The nanobody in this study covered a patch of strands and loops, edged by a little helix, on a CFEM domain-containing extracellular membrane protein from Zymoseptoria tritici. That surface mixed small residues with prolines, aromatic rings and charged side chains. All structures and effects on binding were computed, not measured.

Target sequence: MKLAALFVLAAAGAALADKAGYYCAGLTGPQFDGICAQLKQQKSSRTSGVCCPYAGHLVELRKACENAKSDESTSLHPIPPTEDSGCD

Starting nanobody: QVQLQESGGGLVQPGGSLRLSCAASGSIRYILRNGWYRQAPGKQREQVATIDYAGTTNYADSVKGRFTISRDNAKNTVYLQMNSLKPEDTAVYYCNAVVITYSRHVEHSWGQGTQVTVSS

Folding the sequences together gives this model.
């Protein structure tokens, strides 16, 4: 009886999902990394200037990016879903 | 680490056309976003047109239908086709790029600007 080898369902789905990564157009990498840390969101493990918001925190991150400079336009944008996001 | 070079500015009559170019070079892993901005004397710099990595474009209301942003990814070059030019379009035009560098950081880079003058 060799059916015990079919118990593999739990490992495949969880390891492939990354959080979405975002940058703030108009801010330097250190400036946006600072905002990311201040809001206690995850900074990218691979790319400086990329923030990985936890579920439910994207609106807060967007507002912080958009309000970061009073006299210049700044805006939040996703990065391509690649390994460069570093939001795993 | 990333250098941008604008070209294509000049003097043109109202109703005329110009095509601006912006070539990017240096430590570019890939480009997240390109933009054209302009600054007239005594005014703040304003966004004119942007194009992101997916090809999504945005335009200032004052230029919609007259200006077209485009990109040649093989040459890392972004263009601004400016048609039906008006005296109000007179400004220094700057290109901008947001890139991920080979050292894996987001870098914002600006060109030195090119003058566009629309006058009779």
């Amino acid at each position: 009886m060799k059916l015990a080898a079919l118990f593999v369902l739990a490992a495949a789905g969880a390891a492939l999902a990354d959080k979405a990564g975002y940058y703030c157009a108009g801010l330097t990498g250190p400036q946006f990394d600072g905002i990311c840390a201040q809001l206690k969101q995850q900074k990218s493990s691979r790319t400086s200037g990329v923030c990985c918001p936890y579920a439910g925190h994207l609106v807060e991150l967007r507002k912080a990016c958009e309000n970061a400079k009073s006299d210049e336009s700044t805006s939040l944008h996703p990065i391509p879903p690649t390994e460069d996001s570093g939001c795993d | 680490q990333v250098q941008l070079q604008e070209s294509g500015g000049g003097l043109v009559q109202p109703g005329g056309s110009l095509r601006l170019s912006c070539a990017a070079s240096g430590s570019i892993r890939y480009i997240l976003r390109n933009g054209w901005y302009r600054q007239a004397p005594g005014k703040q710099r304003e966004q004119v047109a942007t194009i992101d990595y997916a090809g999504t474009t945005n335009y200032a209301d004052s230029v919609k239908g007259r200006f077209t942003i485009s990109r040649d990814n093989a040459k890392n070059t972004v263009y601004l086709q400016m048609n039906s030019l008006k005296p109000e379009d007179t400004a220094v035009y700057y290109c901008n790029a947001v890139v991920i560098t080979y050292s894996r950081h987001v870098e914002h880079s600006w060109g030195q600007g090119t003058q566009v003058t629309v006058s009779s």

Residues are numbered sequentially along each chain, not by an antibody scheme. Every mutation was in the nanobody, and each mutant was built from and compared with the best design so far.

## Mutant R104Y

Arg104 in CDR3 formed a salt bridge with target Asp84 and a backbone hydrogen bond with Ser48, while lying against the like-charged Arg46. R104Y was predicted to leave binding about unchanged and was not kept. Tyrosine preserved the backbone bond and hydrogen-bonded to Arg46, so relief from charge repulsion may have offset the lost salt bridge.

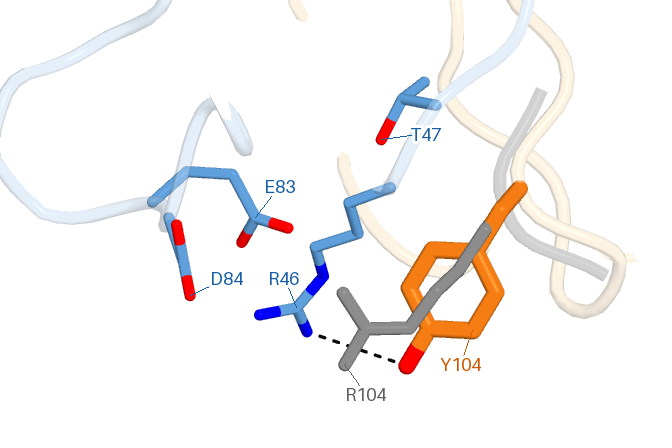
R104Y near target Arg46 and Asp84, with the old side chain gray, the new one orange and target residues blue. These views use one predicted model apiece and draw its polar contacts as dashes; some don't hold up in repeat predictions, and the text doesn't count them.

## Mutant V106G

Val106 in CDR3 rested on target Gly49 and paired its backbone with Ser48. V106G was predicted to destabilize the complex severely, and no reliable binding pose emerged. Valine favors an extended backbone, so flexible glycine probably weakened the pairing as well as removing the packing.

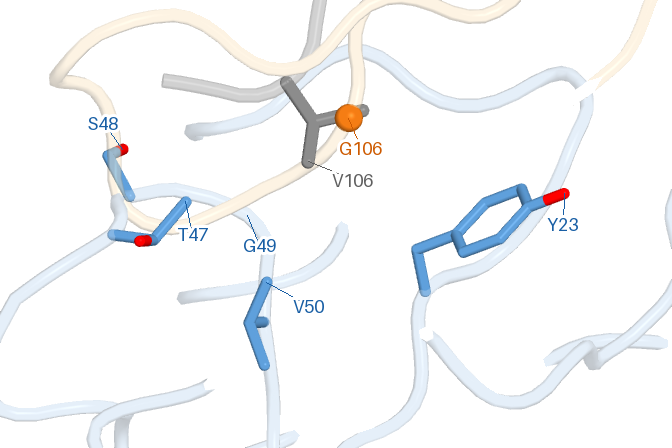
V106G, overlaid on the earlier design's pose, beside target Ser48 and Gly49.

## Mutant L32S, R33Y, Y53W

In CDR1, Leu32 touched target Tyr23, Ile79 and Pro80, and Arg33 touched His77; Tyr53 in CDR2 also met Pro80. Together, these mutations were predicted to impair binding greatly. The nanobody could not be placed with confidence. Putting polar serine on a hydrophobic patch was one plausible cause among the three changes.

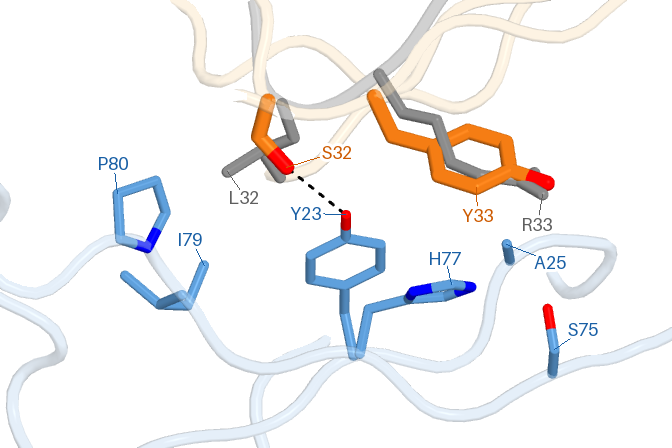
R33Y and L32S near target Tyr23, His77, Ile79 and Pro80.

## Mutant R29F, Y53N, V106I

Arg29 in CDR1 made salt bridges with target Glu83 and Asp84, while the nanobody's Tyr53 and Val106 sat on Pro80 and Gly49, respectively. The prediction was a much less stable complex, with no dependable pose. Phenylalanine cannot form salt bridges, though the other mutations may also have contributed.

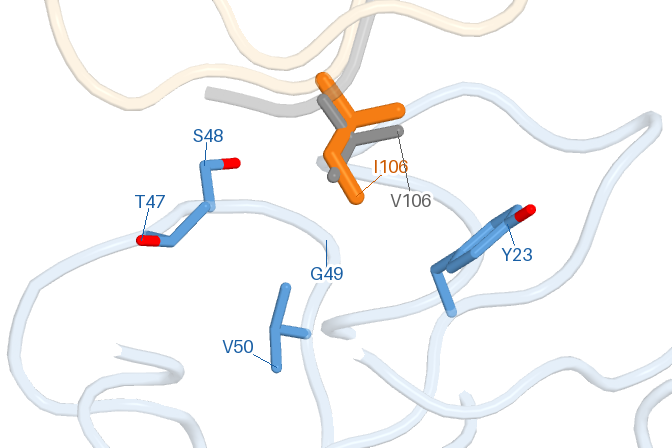
V106I beside target Tyr23, Ser48 and Gly49.

## Mutant I100F

Ile100 in CDR3 leaned on target Thr47. I100F alone was predicted to impair binding sharply and left the pose uncertain. Both side chains are hydrophobic, so the larger, rigid ring may simply have been the wrong shape.

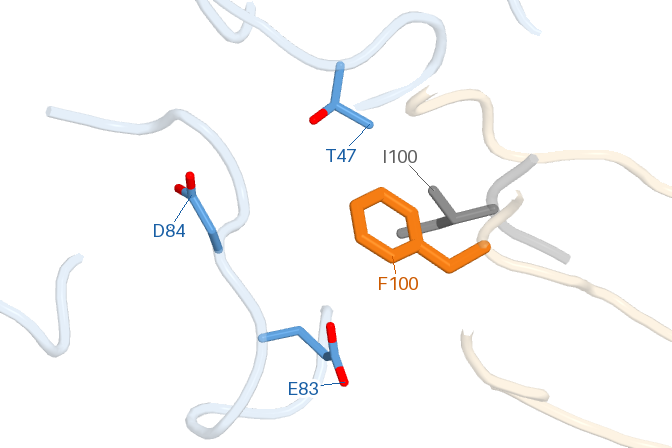
I100F near target Thr47, Glu83 and Asp84.

## Mutant Y30P

Tyr30 in CDR1 lay against target Pro80. With proline in its place, the complex was predicted to be far less stable, and no convincing pose was found. Proline restricts the backbone and lacks an amide hydrogen, so it may have distorted the loop.

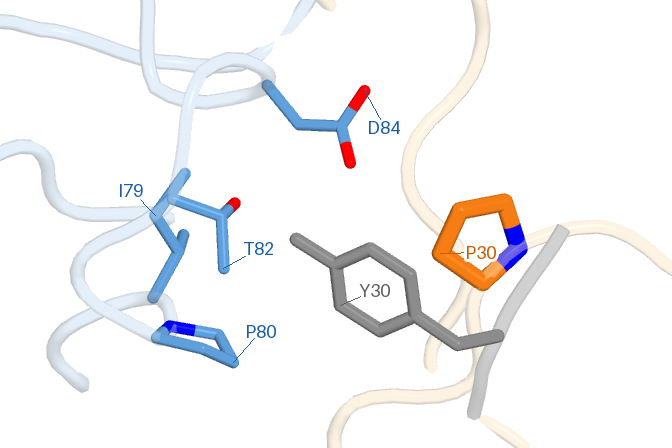
Y30P, overlaid on the earlier design's pose, near target Pro80 and Thr82.

## Mutant R104K

R104K kept the positive charge of the arginine that contacted target Arg46, Ser48 and Asp84. It was predicted to impair binding. Only the backbone bond to Ser48 survived. Arginine and tyrosine had each made side-chain contacts here, suggesting that their broad, flat ends offered something that charge alone did not.

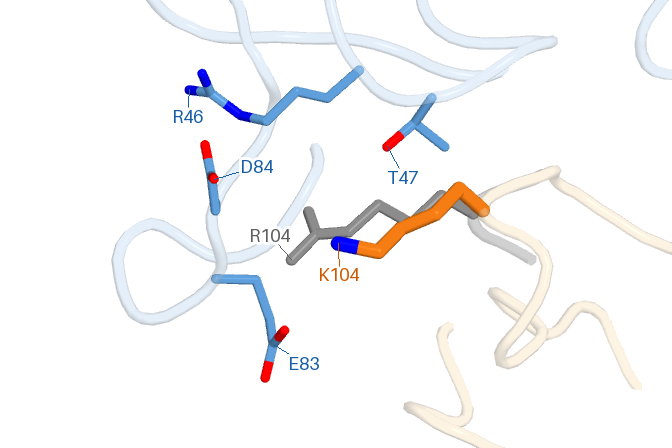
R104K near target Arg46 and Asp84.

## Mutant H108Y

His108 in CDR3 covered target Ala25 and Gly26 and hydrogen-bonded to the backbone of Gly26 and Leu27. H108Y was predicted to stabilize the complex, making this the best design so far. Tyrosine lost those hydrogen bonds but kept the packing, while the nanobody's Val98 reached Ala25 and its Ile100 reached Asp84. The larger ring may have seated the whole loop better.

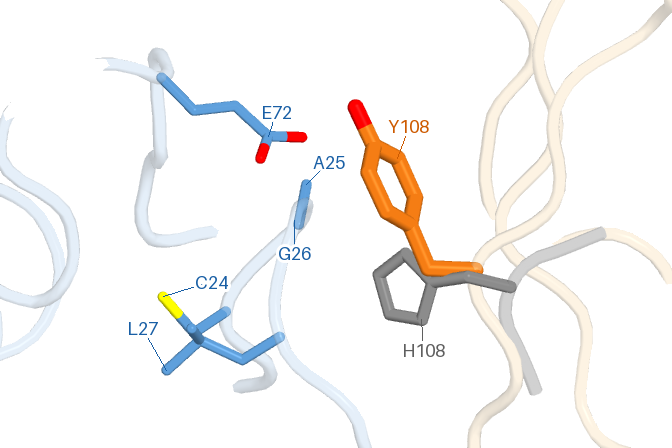
H108Y beside target Ala25, Gly26 and Leu27.

## Mutant Y30F, L32I, Y53A

The nanobody's Tyr30, Leu32 and Tyr53 all touched target Pro80, with Leu32 also on Tyr23. Their combined replacement was predicted to impair binding greatly. The new residues retained these contacts, but the nanobody's Arg29 lost its salt bridge to target Asp84, and its Arg104 lay close to the positive Arg46. Such shifts may explain the decline, though no single mutation could be blamed.

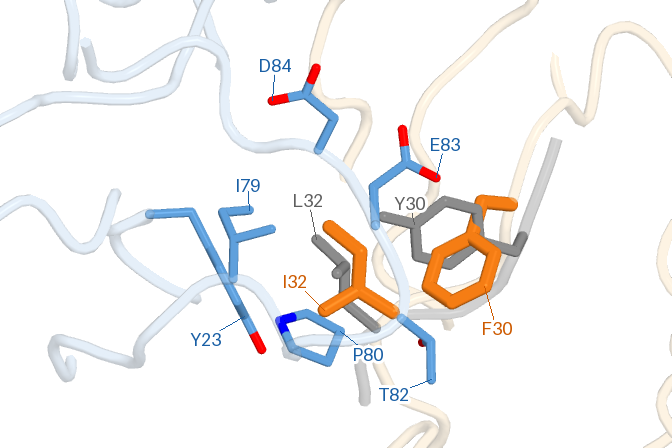
Y30F and L32I near target Tyr23, Pro80 and Glu83.

## Mutant Y53E

Y53E exchanged the CDR2 ring on target Pro80 for an acidic side chain. This was predicted to improve binding, and it was carried forward alongside H108Y. Glutamate still rested on Pro80 and added no new partner, so the contacts did not explain the gain.

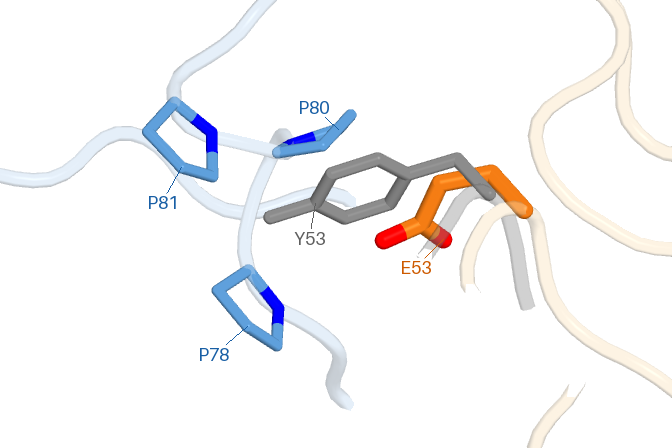
Y53E near target Pro78, Pro80 and Pro81.

## Mutant Y30K, H105S, E107D

The nanobody's Tyr30 now touched target Pro80 and hydrogen-bonded to Thr82. In CDR3, His105 hydrogen-bonded to target Ser48, while Glu107 had no lasting contact. The trio was predicted to stabilize the complex, and all three joined the best design so far.

Lys30 formed a salt bridge with target Asp84, whereas the new Ser105 and Asp107 only grazed the surface. The nanobody's Tyr108 gained packing on target Leu27 and a hydrogen bond to Lys69. The added charge pair was a plausible benefit, but its share was not isolated.

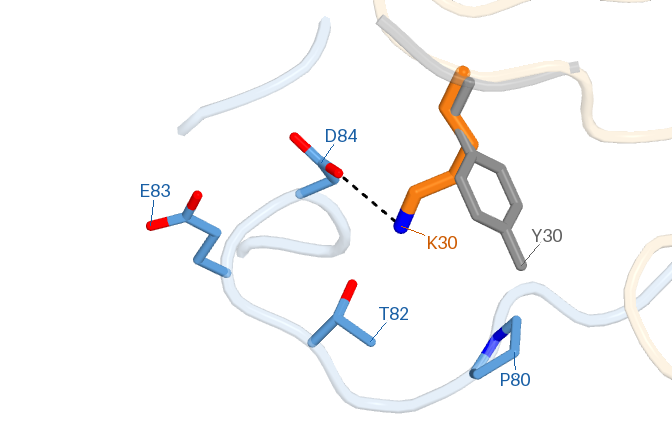
Y30K near target Pro80, Thr82 and Asp84.

## Mutant R29F, L32D, V106I

The nanobody's Arg29 paired with target Glu83 and Asp84, its Leu32 touched Tyr23 and Ile79, and its Val106 met Gly29, Ser48 and Gly49. A large loss of stability was predicted for this mutant, which had no trustworthy pose. Removing salt bridges, placing a charge on a hydrophobic patch and enlarging the valine could each have been costly.

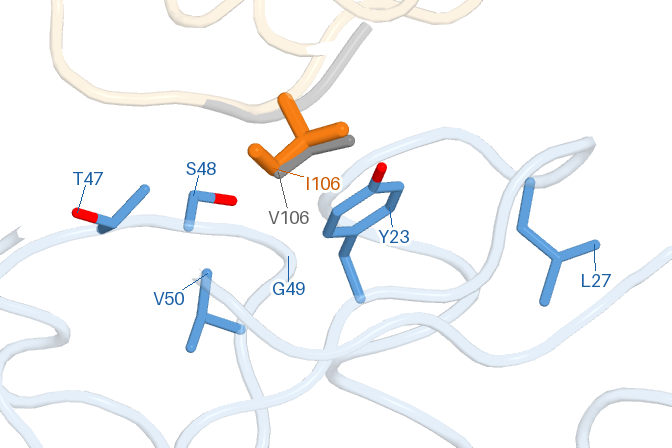
V106I near target Tyr23, Leu27, Ser48 and Gly49.

## Mutant K30R, R33K, Y108K

The nanobody's Lys30 paired with target Asp84, and its Arg33 packed against and hydrogen-bonded to His77. Its Tyr108 covered target Gly26 to Thr28 and bonded to Lys69. The mutations were predicted to impair binding severely.

Arg30 kept the salt bridge, and Lys108 made new ones with target Asp71 and Glu72. These apparently could not make up for losing the hydrogen bonds to His77 and Lys69 and the packing on Leu27 and Thr28, although the individual effects were not separated.

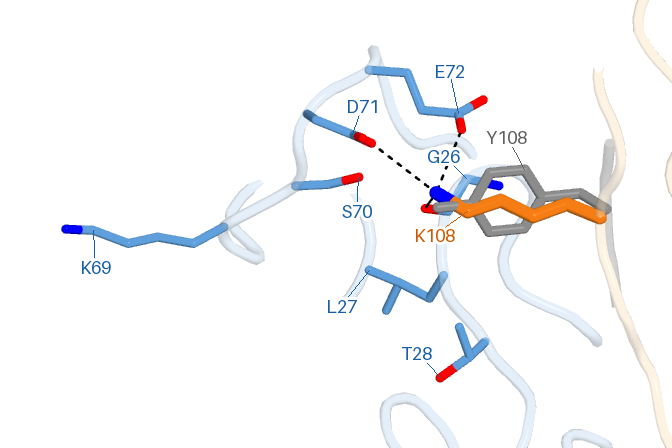
Y108K near target Gly26, Lys69, Asp71 and Glu72.

## Mutant R33S

R33S shortened the CDR1 arginine that lay against target His77 and hydrogen-bonded to it. The change was predicted to destabilize the complex. Serine merely brushed target Tyr23 and was probably too short to reach the histidine.

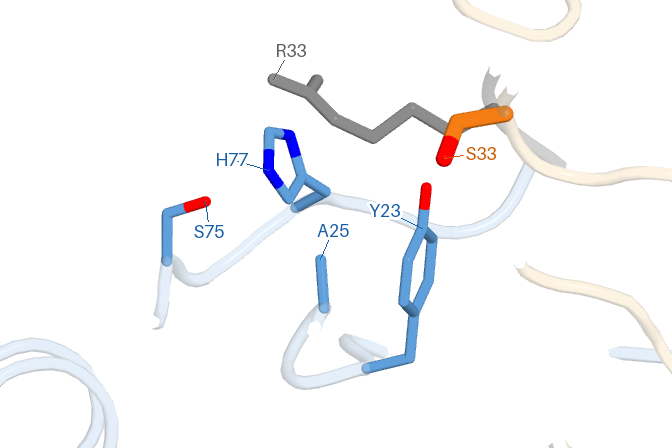
R33S near target Tyr23 and His77.

## Mutant S105A

Ser105 in CDR3 made only glancing contact with target Gly29, Pro30, Thr47 and Ser48. Removing its hydroxyl was predicted to impair binding. Alanine also touched the target only lightly, but the nanobody's Arg29 and Lys30 both lost their salt bridges to Asp84. The effect therefore seemed indirect, perhaps a shift in how the loops sat.

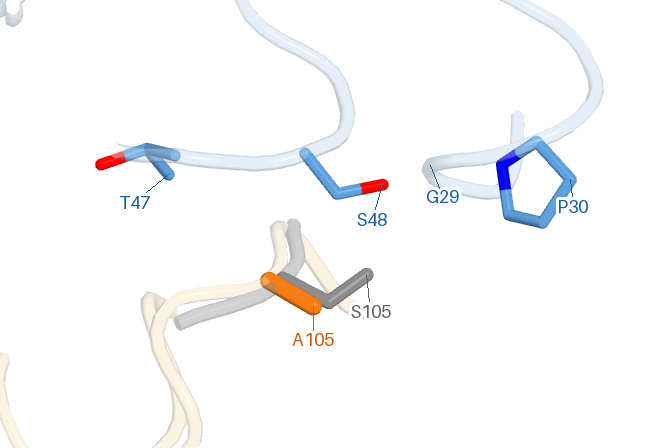
S105A near target Gly29, Pro30, Thr47 and Ser48.

## Mutant D107K

D107K reversed the charge of a CDR3 residue that just skimmed target Thr28. A less stable complex was predicted. Lysine found no steady partner, and the neighboring Tyr108 lost its contacts with target Leu27 and Lys69, suggesting that aspartate had helped position the ring.

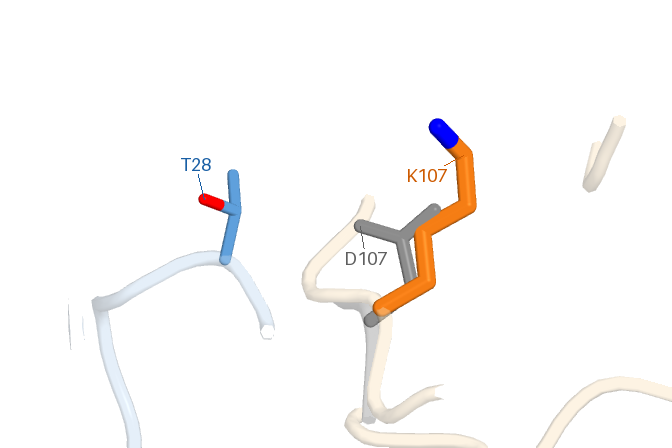
D107K beside target Thr28.

## Mutant R29K, L32V, E53R

The nanobody's Arg29 engaged target Glu83 and Asp84, its Leu32 touched Tyr23 and Ile79, and its Glu53 rested on Pro80. Changing all three was predicted to destabilize the complex greatly, leaving no credible pose. Shorter reach at positions 29 and 32, or the charge reversal at 53, could have been responsible.

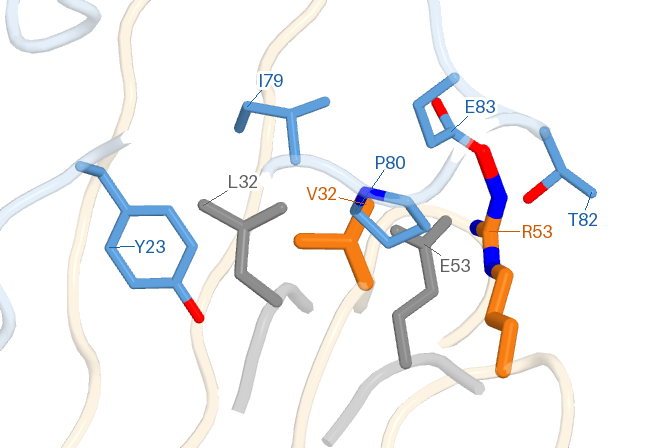
L32V and E53R near target Tyr23, Ile79 and Pro80.

## What this target wants from a binder

The best design overall carried Y30K, Y53E, H105S, E107D and H108Y. It had a confidently modelled interface and was predicted to bind far better than the starting nanobody.

Final nanobody: QVQLQESGGGLVQPGGSLRLSCAASGSIRKILRNGWYRQAPGKQREQVATIDEAGTTNYADSVKGRFTISRDNAKNTVYLQMNSLKPEDTAVYYCNAVVITYSRSVDYSWGQGTQVTVSS

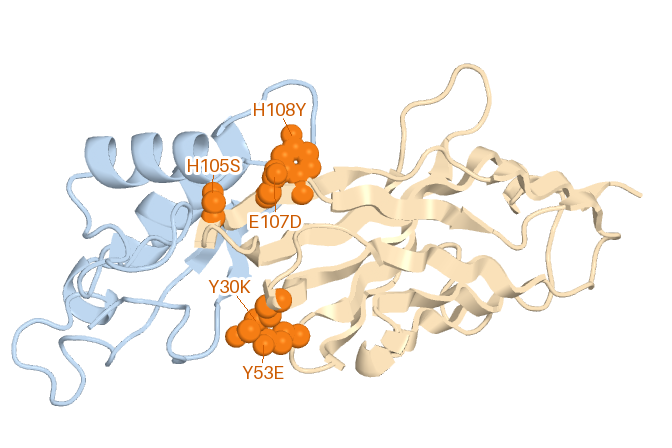
The final complex, with the target pale blue, the nanobody pale orange and side chains that differ from the start as orange spheres.

The predictions favored positive side chains at nanobody positions 29, 30 and 104, facing the target's acidic Glu83 and Asp84. At 104, arginine did better than lysine, and tyrosine matched it in the starting design. They also favored a long arginine at 33 to reach target His77, and glutamate over tyrosine at 53. Leu32 supplied hydrophobic contact with target Tyr23 and Ile79, though it was never mutated alone.

In CDR3, the favored arrangement had positions 104 and 106 pairing backbones with target Ser48, with valine at 106, isoleucine at 100 and Val98 on target Tyr23 and Ala25. Tyrosine at 108 suited the target's Gly26 to Thr28 stretch. Ser105 and Asp107 were worth keeping despite their faint contacts.

The predictions argued against proline at nanobody position 30, serine at 33, phenylalanine at 100, alanine at 105, glycine at 106 and lysine at 104 or 107. They also cautioned against counting on new salt bridges when these come at the expense of existing packing and hydrogen bonds.